Q: One valine on the target lies where the binder's C-terminal helix brings together greasy side chains and a hydrogen-bonding glutamine. The target is a DUF4442 domain-containing protein from Mycobacteriales, and the design is a 74-residue minibinder.

Target: MMTPRVKPRRDWSSALLSDDELEQCSNRVSEGKVSAVAATEAMKEMPWIQWLDLDTELSADGSVRATLCRPKAEHVNHNGHVNAPVAYGVAEVAGAGAAVVAAGSAGSGAYTVIKSAAIEYKRPARGGVTAESKVGPDELGEIRSALQAGDGCDIDVDVELTDADNTPTGTCRFVVSFRPSR

Starting design: EEEFAIGPADYTREQKERILKKMKKKAEDLKGTRNEAGYRIAKKIIAVTEKLLAGEDVSPDEALAWFILAQLMQ

Modelled complex:
Amino acid sequence: MMTPRVKPRRDWSSALLSDDELEQCSNRVSEGKVSAVAATEAMKEMPWIQWLDLDTELSADGSVRATLCRPKAEHVNHNGHVNAPVAYGVAEVAGAGAAVVAAGSAGSGAYTVIKSAAIEYKRPARGGVTAESKVGPDELGEIRSALQAGDGCDIDVDVELTDADNTPTGTCRFVVSFRPSR
Amino acid sequence: EEEFAIGPADYTREQKERILKKMKKKAEDLKGTRNEAGYRIAKKIIAVTEKLLAGEDVSPDEALAWFILAQLMQ
């Protein structure tokens, strides 16, 4: 993922963005698009994210998207499809991410665990897999209320899986538990 | 949308100090162990949190990303 900038025909020396693109990027730091870039860079410090070579994206609405778009030989089976445990791992990043984002600052006094998971593999994931998740508004209120009161809570988090052609390949439901820490 | 928008300003000073204390202990425990990545991540969160507490200029979106990672890195 190191063809970072835009296309190589750009004429500004080692900078790959036009003046207009730089202006738009600067103006959008607080609007969520640059937040996705910052979240991706921080997540790259995790060995699991490095092993998967995941692109992660956080949207302003709290959606988390994790994409395995460059599957390595160890990520796929003999048919070139993303291994089921690998697809689960990508789903877990998206689901756990969405839960933590939803908890926001209220979660600072708690720790997060995946209590249980149910995954359904409906079709082979060819060329890669994308997982996307967002906590619903009812669950959002429940999380923040409980955590602000110093209580724990469990929430359901749904994840949708698609392949490189944007074909649905599966679904996952996590029970994410927030536990108060002492 | 309005309930979801968060940033470093949504963290109180006490919450930032708690993050800092936790990450300092984690870094101390991980120093010299095989978990070099965990140590490195803890040190970065410490640095960002100390800058915020000192009133230094830190990108709000970057600080938020590191606080999210601190929560995942339980």
């Amino acid at each position: 993922m190191m063809t970072p900038r835009v296309k190589p025909r750009r004429d500004w020396s080692s900078a790959l963005l036009s003046d207009d693109e730089l202006e738009q990027c600067s103006n959008r730091v607080s609007e969520g698009k640059v937040s996705a870039v910052a979240a991706t860079e921080a997540m790259k410090e995790m060995p699991w994210i490095q092993w998967l070579d995941l692109d992660t994206e956080l949207s302003a609405d709290g959606s988390v998207r994790a994409t395995l778009c460059r599957p390595k030989a160890e990520h796929v089976n003999h048919n070139g499809h993303v291994n089921a445990p690998v697809a689960y791992g990508v789903a877990e990043v998206a689901g756990a991410g969405a839960a933590v984002v939803a908890a926001g600052s209220a979660g600072s006094g708690a720790y997060t665990v995946i209590k249980s998971a149910a995954i359904e593999y409906k079709r082979p994931a060819r060329g890669g897999v994308t997982a996307e998740s967002k906590v619903g508004p009812d669950e959002l209120g429940e999380i923040r209320s409980a955590l602000q009161a110093g209580d724990g809570c469990d929430i359901d988090v749904d994840v949708e899986l698609t392949d490189a052609d944007n074909t649905p390949t599966g679904t996952c439901r996590f029970v994410v538990s927030f536990r108060p820490s002492r | 949308e309005e309930e979801f928008a968060i940033g470093p300003a949504d963290y109180t000073r006490e919450q930032k100090e708690r993050i800092l204390k936790k990450m300092k202990k984690k870094a101390e425990d991980l120093k010299g162990t095989r978990n070099e990545a965990g140590y490195r991540i803890a040190k970065k969160i410490i640095a960002v949190t100390e800058k915020l507490l000192a009133g230094e200029d830190v990108s709000p979106d970057e600080a938020l990303a590191w606080f999210i990672l601190a929560q995942l890195m339980q």

How are mutants judged?

A: Every structure and outcome here comes from computer prediction, and none from experiment. Each mutant is built from the current lead, initially the starting design, and compared with it. That valine is target V100, covered by binder I68, Q71 and L72.

Q: What comes of changing the binder from I to V at position 41 and Q to D at position 74?

A: I41, in helix 2, rests against target E45 and M46, while the terminal Q74 hydrogen-bonds to the backbone of target A110 and touches Y111. The pair is predicted to be strongly deleterious. No reliable binding arrangement emerges, and neither mutation can be blamed alone.

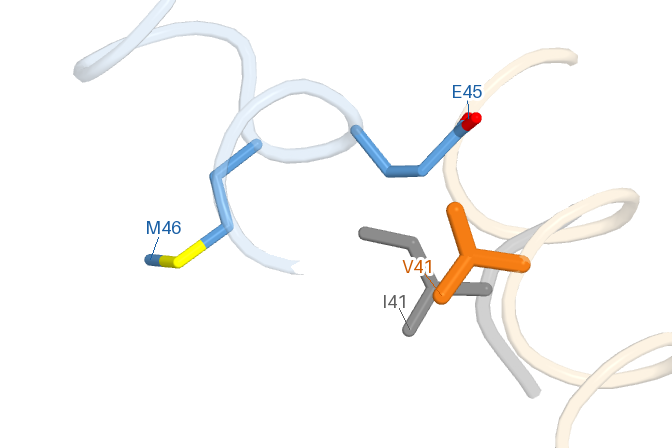
I to V at position 41 near target E45 and M46, with the old side chain gray, the new one orange and target residues blue. Here and below, any dashes link polar atoms that lie close in one sampled model; the text goes by what most predictions agree on, which may be fewer bonds.

Q: And Q to N at position 74 by itself?

A: This alters the same link to target A110 and Y111, and is predicted to weaken binding. The binder's placement becomes uncertain. Asparagine keeps the amide but is one carbon shorter, so reach may matter.

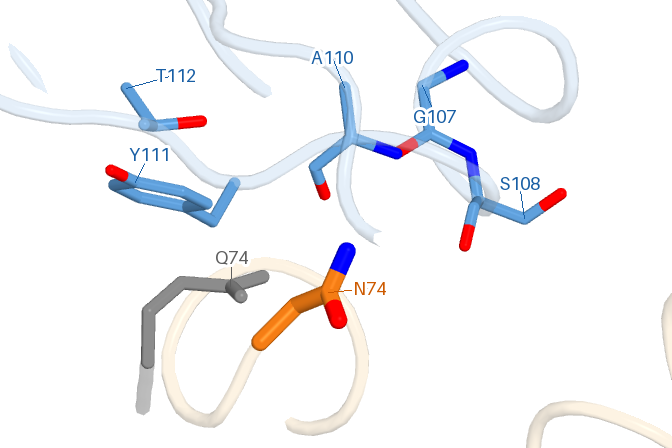
Q to N at position 74, overlaid on the lead's pose near target A110 and Y111.

Q: What about K to P at position 44 with A to M at position 65?

A: K44, in helix 2, has no consistent target partner, and A65, in helix 3, sits against target A39. Binding is predicted to weaken greatly, with no dependable pose. Proline could disrupt the helix, or methionine could crowd a close contact.

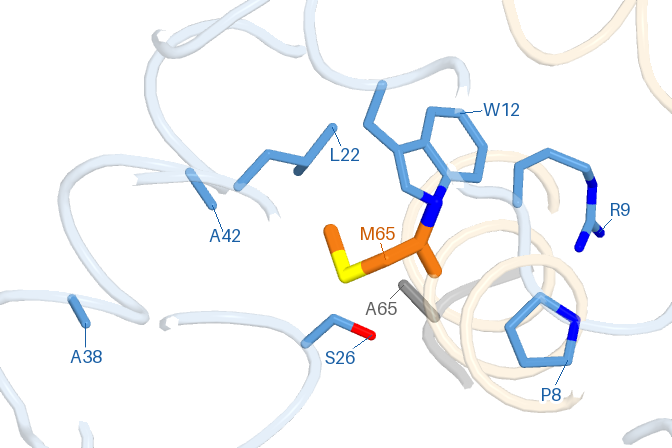
A to M at position 65, with target residues including W12, A38 and A42.

Q: What does Q to R at position 71 do?

A: Q71, in helix 3, lies on target V100 and hydrogen-bonds to T112 and the backbone of G107 and A110. Replacing it is predicted to be highly deleterious, leaving the complex undefined. Glutamine both donates and accepts hydrogen bonds, whereas arginine's longer, charged side chain only donates and probably cannot fit this network.

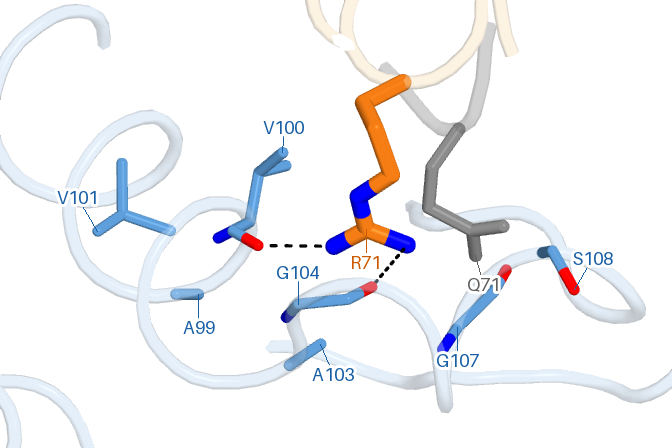
Q to R at position 71 beside target V100, G104 and G107.

Q: Suppose Y to E at position 11 accompanies A to T at position 65.

A: The loop residue Y11 leans on target S105, and A65 on target A39. Together the mutations are predicted to weaken binding sharply. No convincing pose remains to show whether the lost ring or the branched threonine matters more.

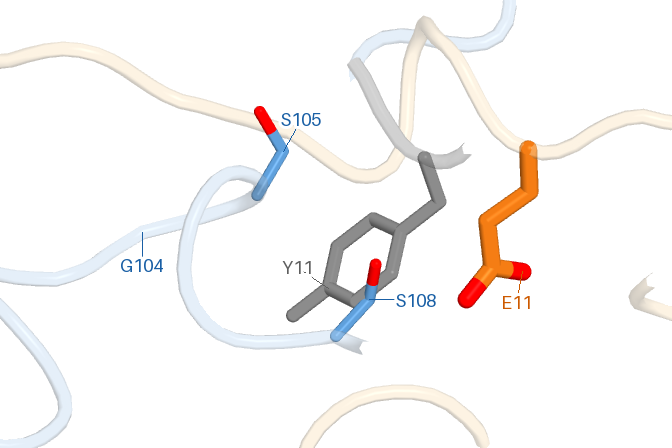
Y to E at position 11 near target G104, S105 and S108.

Q: How does K to H at position 44 fare?

A: K44 makes no lasting contact with the target, yet the mutation is predicted to be strongly deleterious. The binder has no trustworthy placement, and the contacts do not explain why.

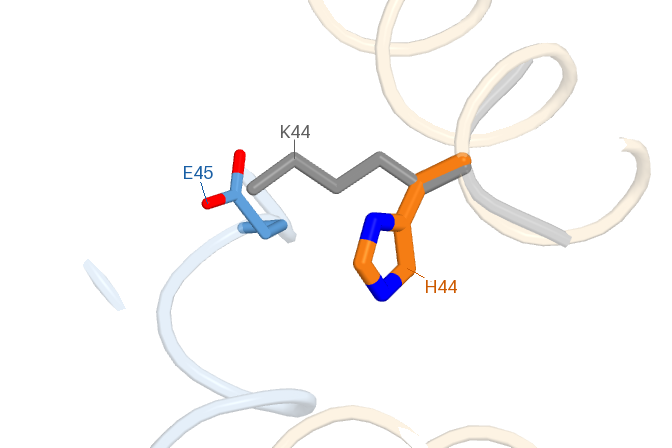
K to H at position 44, overlaid on the lead's pose near target E45.

Q: And D to Y at position 61?

A: Binder D61, in helix 3, touches and hydrogen-bonds to target S35. The swap is predicted to be neutral, so it is not kept. Tyrosine meets target E41 in a shifted pose, while binder Q15, R18 and I68 lose contacts with target S105, S108 and V101, respectively. The new packing may offset those losses.

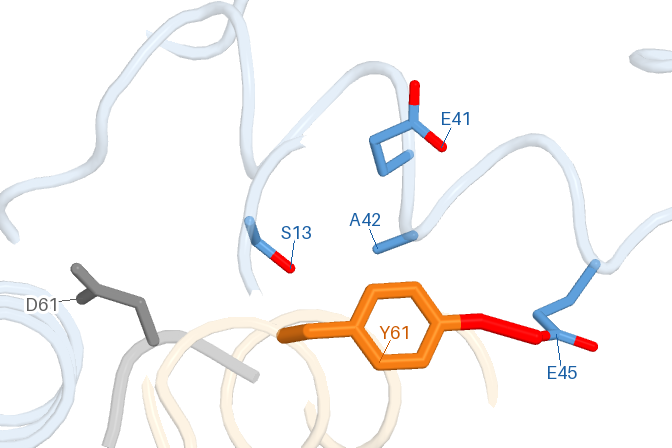
D to Y at position 61 in the new pose, near target E41, A42 and E45.

Q: What follows from A to W at position 65 plus Q to I at position 74?

A: A65 faces target A39, and Q74 holds target A110 and Y111. This mutant is predicted to weaken binding severely and yields no clear complex. Tryptophan may be too bulky, and isoleucine has no amide for hydrogen bonding, but their effects cannot be separated.

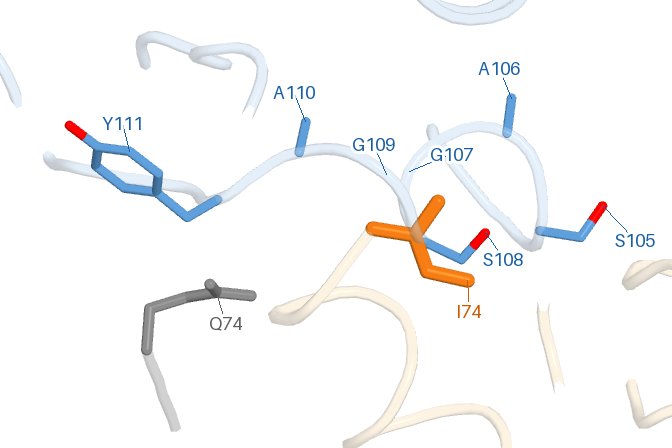
Q to I at position 74, overlaid on the lead's pose near target G109, A110 and Y111.

Q: What of R to H at position 40 and D to M at position 61?

A: R40, in helix 2, forms a salt bridge with target E45, and binder D61 bonds to target S35. The combination is predicted to be deleterious, and its pose is unreliable. A shorter, mostly uncharged histidine probably gives up the salt bridge, though methionine may contribute too.

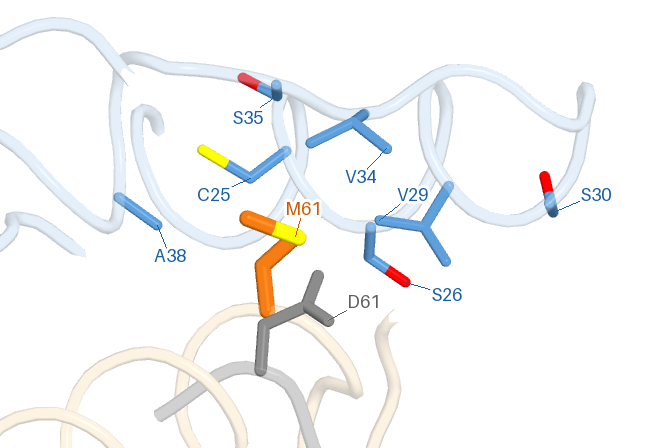
D to M at position 61 near target V34, S35 and A38.

Q: What if Y to S at position 11 is paired with D to Y at position 61?

A: The original residues contact target S105 and S35, respectively. Binding is predicted to weaken greatly, without a settled pose. Since the mutation at 61 is neutral alone, suspicion falls on losing Y11, whose ring may brace the binder's loop against the target.

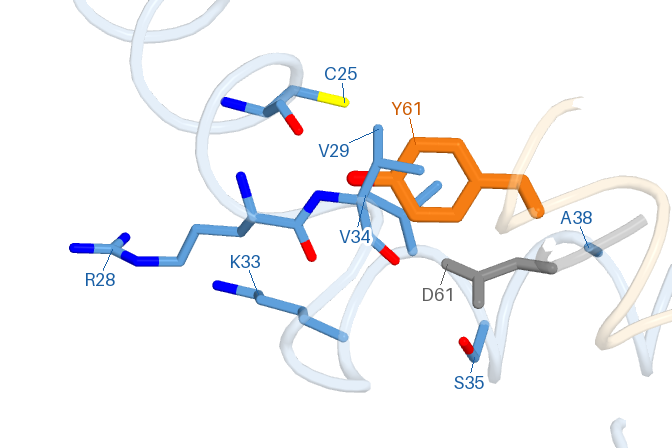
D to Y at position 61, overlaid on the lead's pose near target V34, S35 and A38.

Q: How about L to Q at position 72?

A: L72, in helix 3, nestles among target M43, A96 and V100. Glutamine there is predicted to be highly deleterious. No credible complex appears, perhaps because a flexible, polar amide is poorly satisfied in this greasy patch.

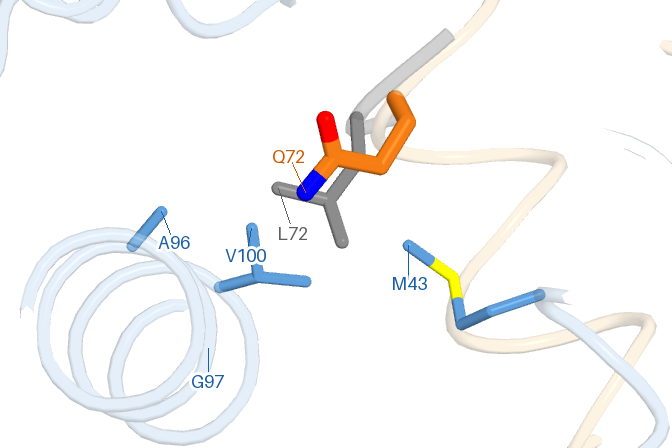
L to Q at position 72 beside target M43, A96 and V100.

Q: What happens with F to Y at position 4?

A: F4, in the N-terminal loop, lies against target A60, D61, G62, V101 and A102. The mutation is predicted to strengthen binding greatly, and this mutant becomes the current lead. Y4 hydrogen-bonds to the backbone of target V135, stays against D61, G62 and V101, and reaches K134, P137 and L140. The added hydroxyl plausibly anchors the ring while preserving its packing.

The pose also moves. Binder E2 gains a salt bridge with target R144, binder D61 trades packing on target S35 for bonds to the backbone of E41 and A42, and binder Q15 and R18 lose contacts with target S105 and S108.

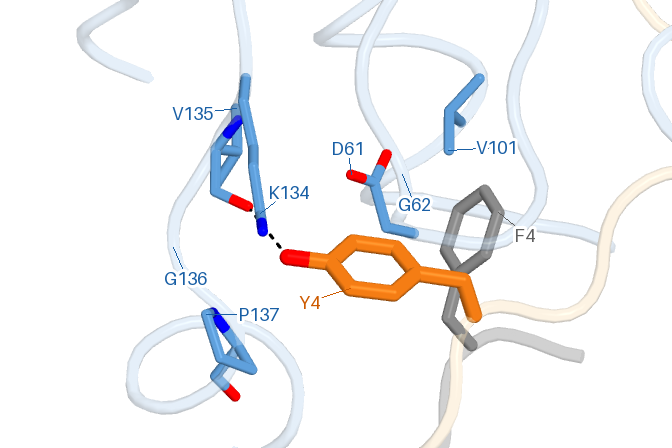
F to Y at position 4 among target V101, K134, V135 and P137.

Q: On this lead, what does Q to R at position 71 do?

A: Q71 now touches target V100, G107 and F178, and bonds to T112 and the backbone of G107, S108 and A110. Arginine is again predicted to be strongly deleterious. The pose is unresolved, consistent with a site that suits a compact amide.

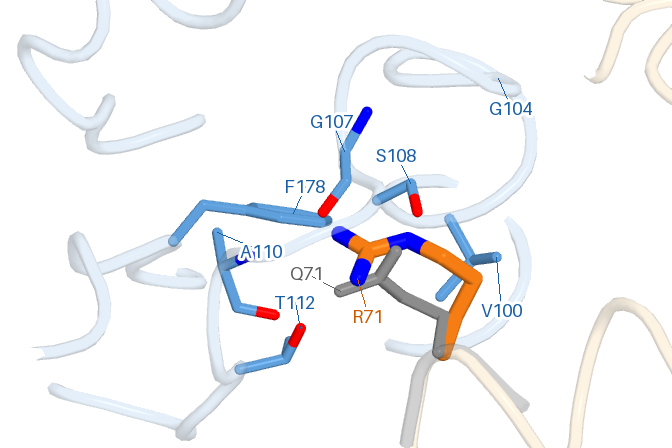
Q to R at position 71, overlaid on the lead's pose near target V100, A110, T112 and F178.

Q: And A to R at position 65?

A: In the current lead, A65 sits against target A42 and M43. The mutation is predicted to weaken binding. R65 makes a salt bridge with target E41 and touches A38 and A42, but the binder shifts. Despite new packing by binder D61 and I68, D61 loses its bonds to the target backbone and binder I41 leaves target M46. Making room for arginine apparently costs more than the salt bridge returns.

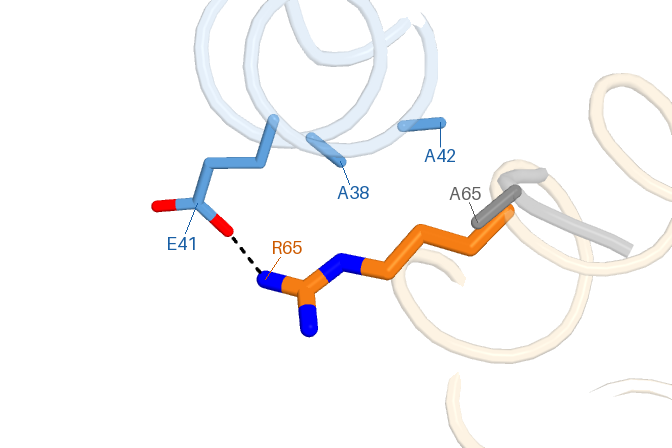
A to R at position 65 in the new pose, beside target A38, E41 and A42.

Q: What about E to D at position 3 with L to H at position 72?

A: The loop residue E3 has a backbone hydrogen bond with target R144, and L72 now touches target V100 and T112. The pair is predicted to be beneficial, and both mutations join the current lead. D3 only grazes target L140 and R144, while H72 rests on target M46.

As the pose adjusts, binder L64 and L69 gain target V29 and E45, respectively. Binder I41 loses target M46, and binder D61 its bonds to target E41 and A42. Histidine's flat ring may suit methionine in a way glutamine cannot, but neither mutation is assessed alone.

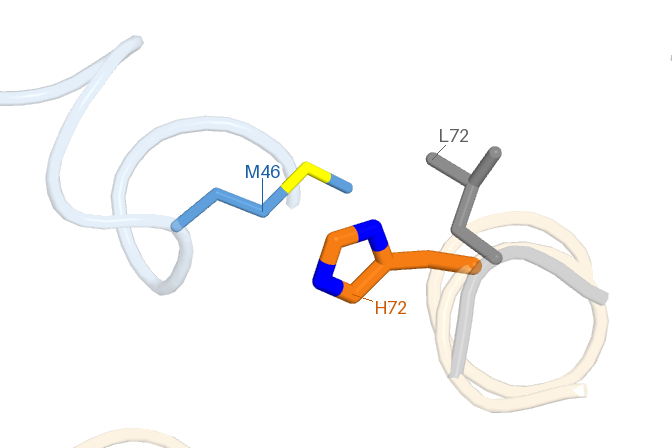
L to H at position 72 in the new pose, beside target M46.

Q: How do P to E at position 60 and Q to R at position 71 fare together?

A: P60, in helix 3, brushes target S26, R28 and S30, while Q71 still covers target V100 and bonds to the A110 backbone. The mutant is predicted to weaken binding severely and cannot be placed reliably. Given its earlier behavior, arginine is the likelier cause.

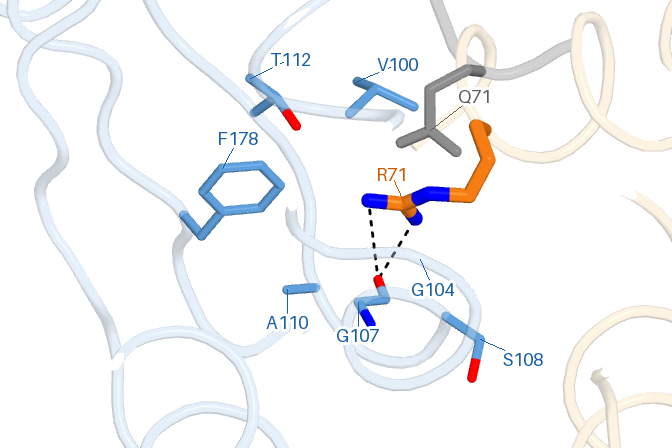
Q to R at position 71 near target V100, G107, A110 and T112.

Q: And A to E at position 9 with P to E at position 60?

A: A9, in a loop, has no regular target partner, and P60 only skims the target around R28. These mutations are predicted to be neutral and are not retained. Neither glutamate engages the target steadily, and binder L64 loses target V29. Both positions seem peripheral, which supports blaming arginine in the previous mutant.

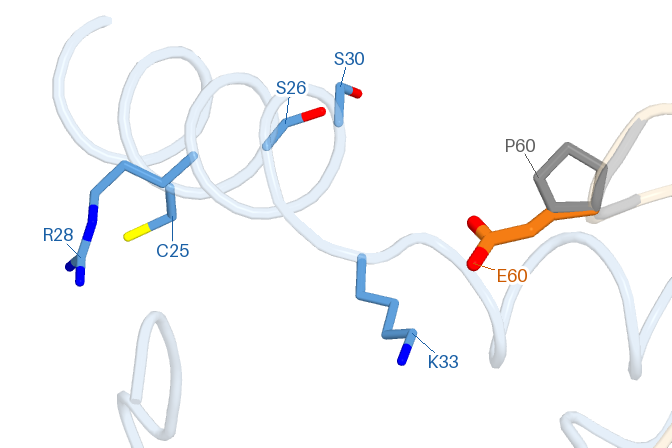
P to E at position 60 near target S26, R28 and S30.

Q: What comes of I to E at position 41 and F to E at position 67?

A: I41 touches target E45, and F67, in helix 3, covers target V100, V101 and G104. The pair is predicted to be strongly deleterious, with no well-defined complex. One carboxylate could repel target E45 and the other could be stranded against valines, so either may be responsible.

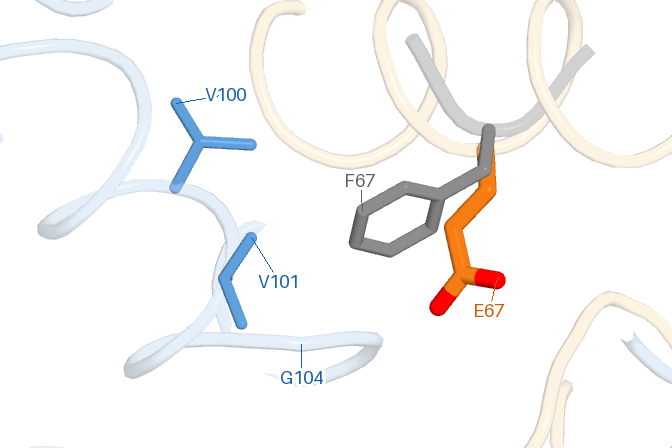
F to E at position 67, overlaid on the lead's pose near target V100, V101 and G104.

Q: Which design comes out best overall?

A: It carries E to D at position 3, F to Y at position 4 and L to H at position 72. It is predicted to bind far better than the start, and its interface is modelled with confidence.

Final design: EEDYAIGPADYTREQKERILKKMKKKAEDLKGTRNEAGYRIAKKIIAVTEKLLAGEDVSPDEALAWFILAQHMQ

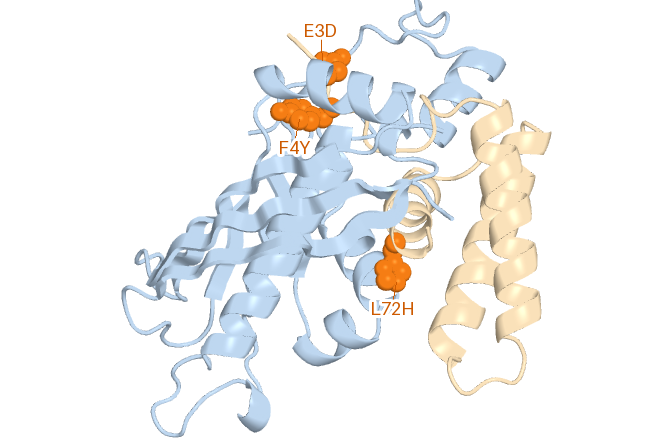
The whole final complex, with the target pale blue, the binder pale orange and side chains that differ from the start as orange spheres.

Q: So what does this target want from a binder?

A: The predictions favor a hydrophobic face on helix 3, with binder L64, F67 and I68 covering target V29, A39, M43, V100 and V101. Around it they favor polar groups that reach the target backbone: tyrosine at position 4 for V135, glutamine at 71 for A110, and glutamine at 74 near G109. They also support keeping tyrosine at 11 against target S105, and isoleucine at 41 and lysine at 44 beside target E45, with which that lysine forms a salt bridge in the final model. Histidine at 72, against target M46, is favored in company with aspartate at 3.

Binder positions 9, 60 and 61 appear to allow some variation. The predictions argue against arginine at 71, glutamine at 72, histidine at 44 and a shorter amide at 74. Less directly, since the evidence comes mostly from paired mutations, they favor keeping position 65 small and avoiding acidic side chains at 41 and 67.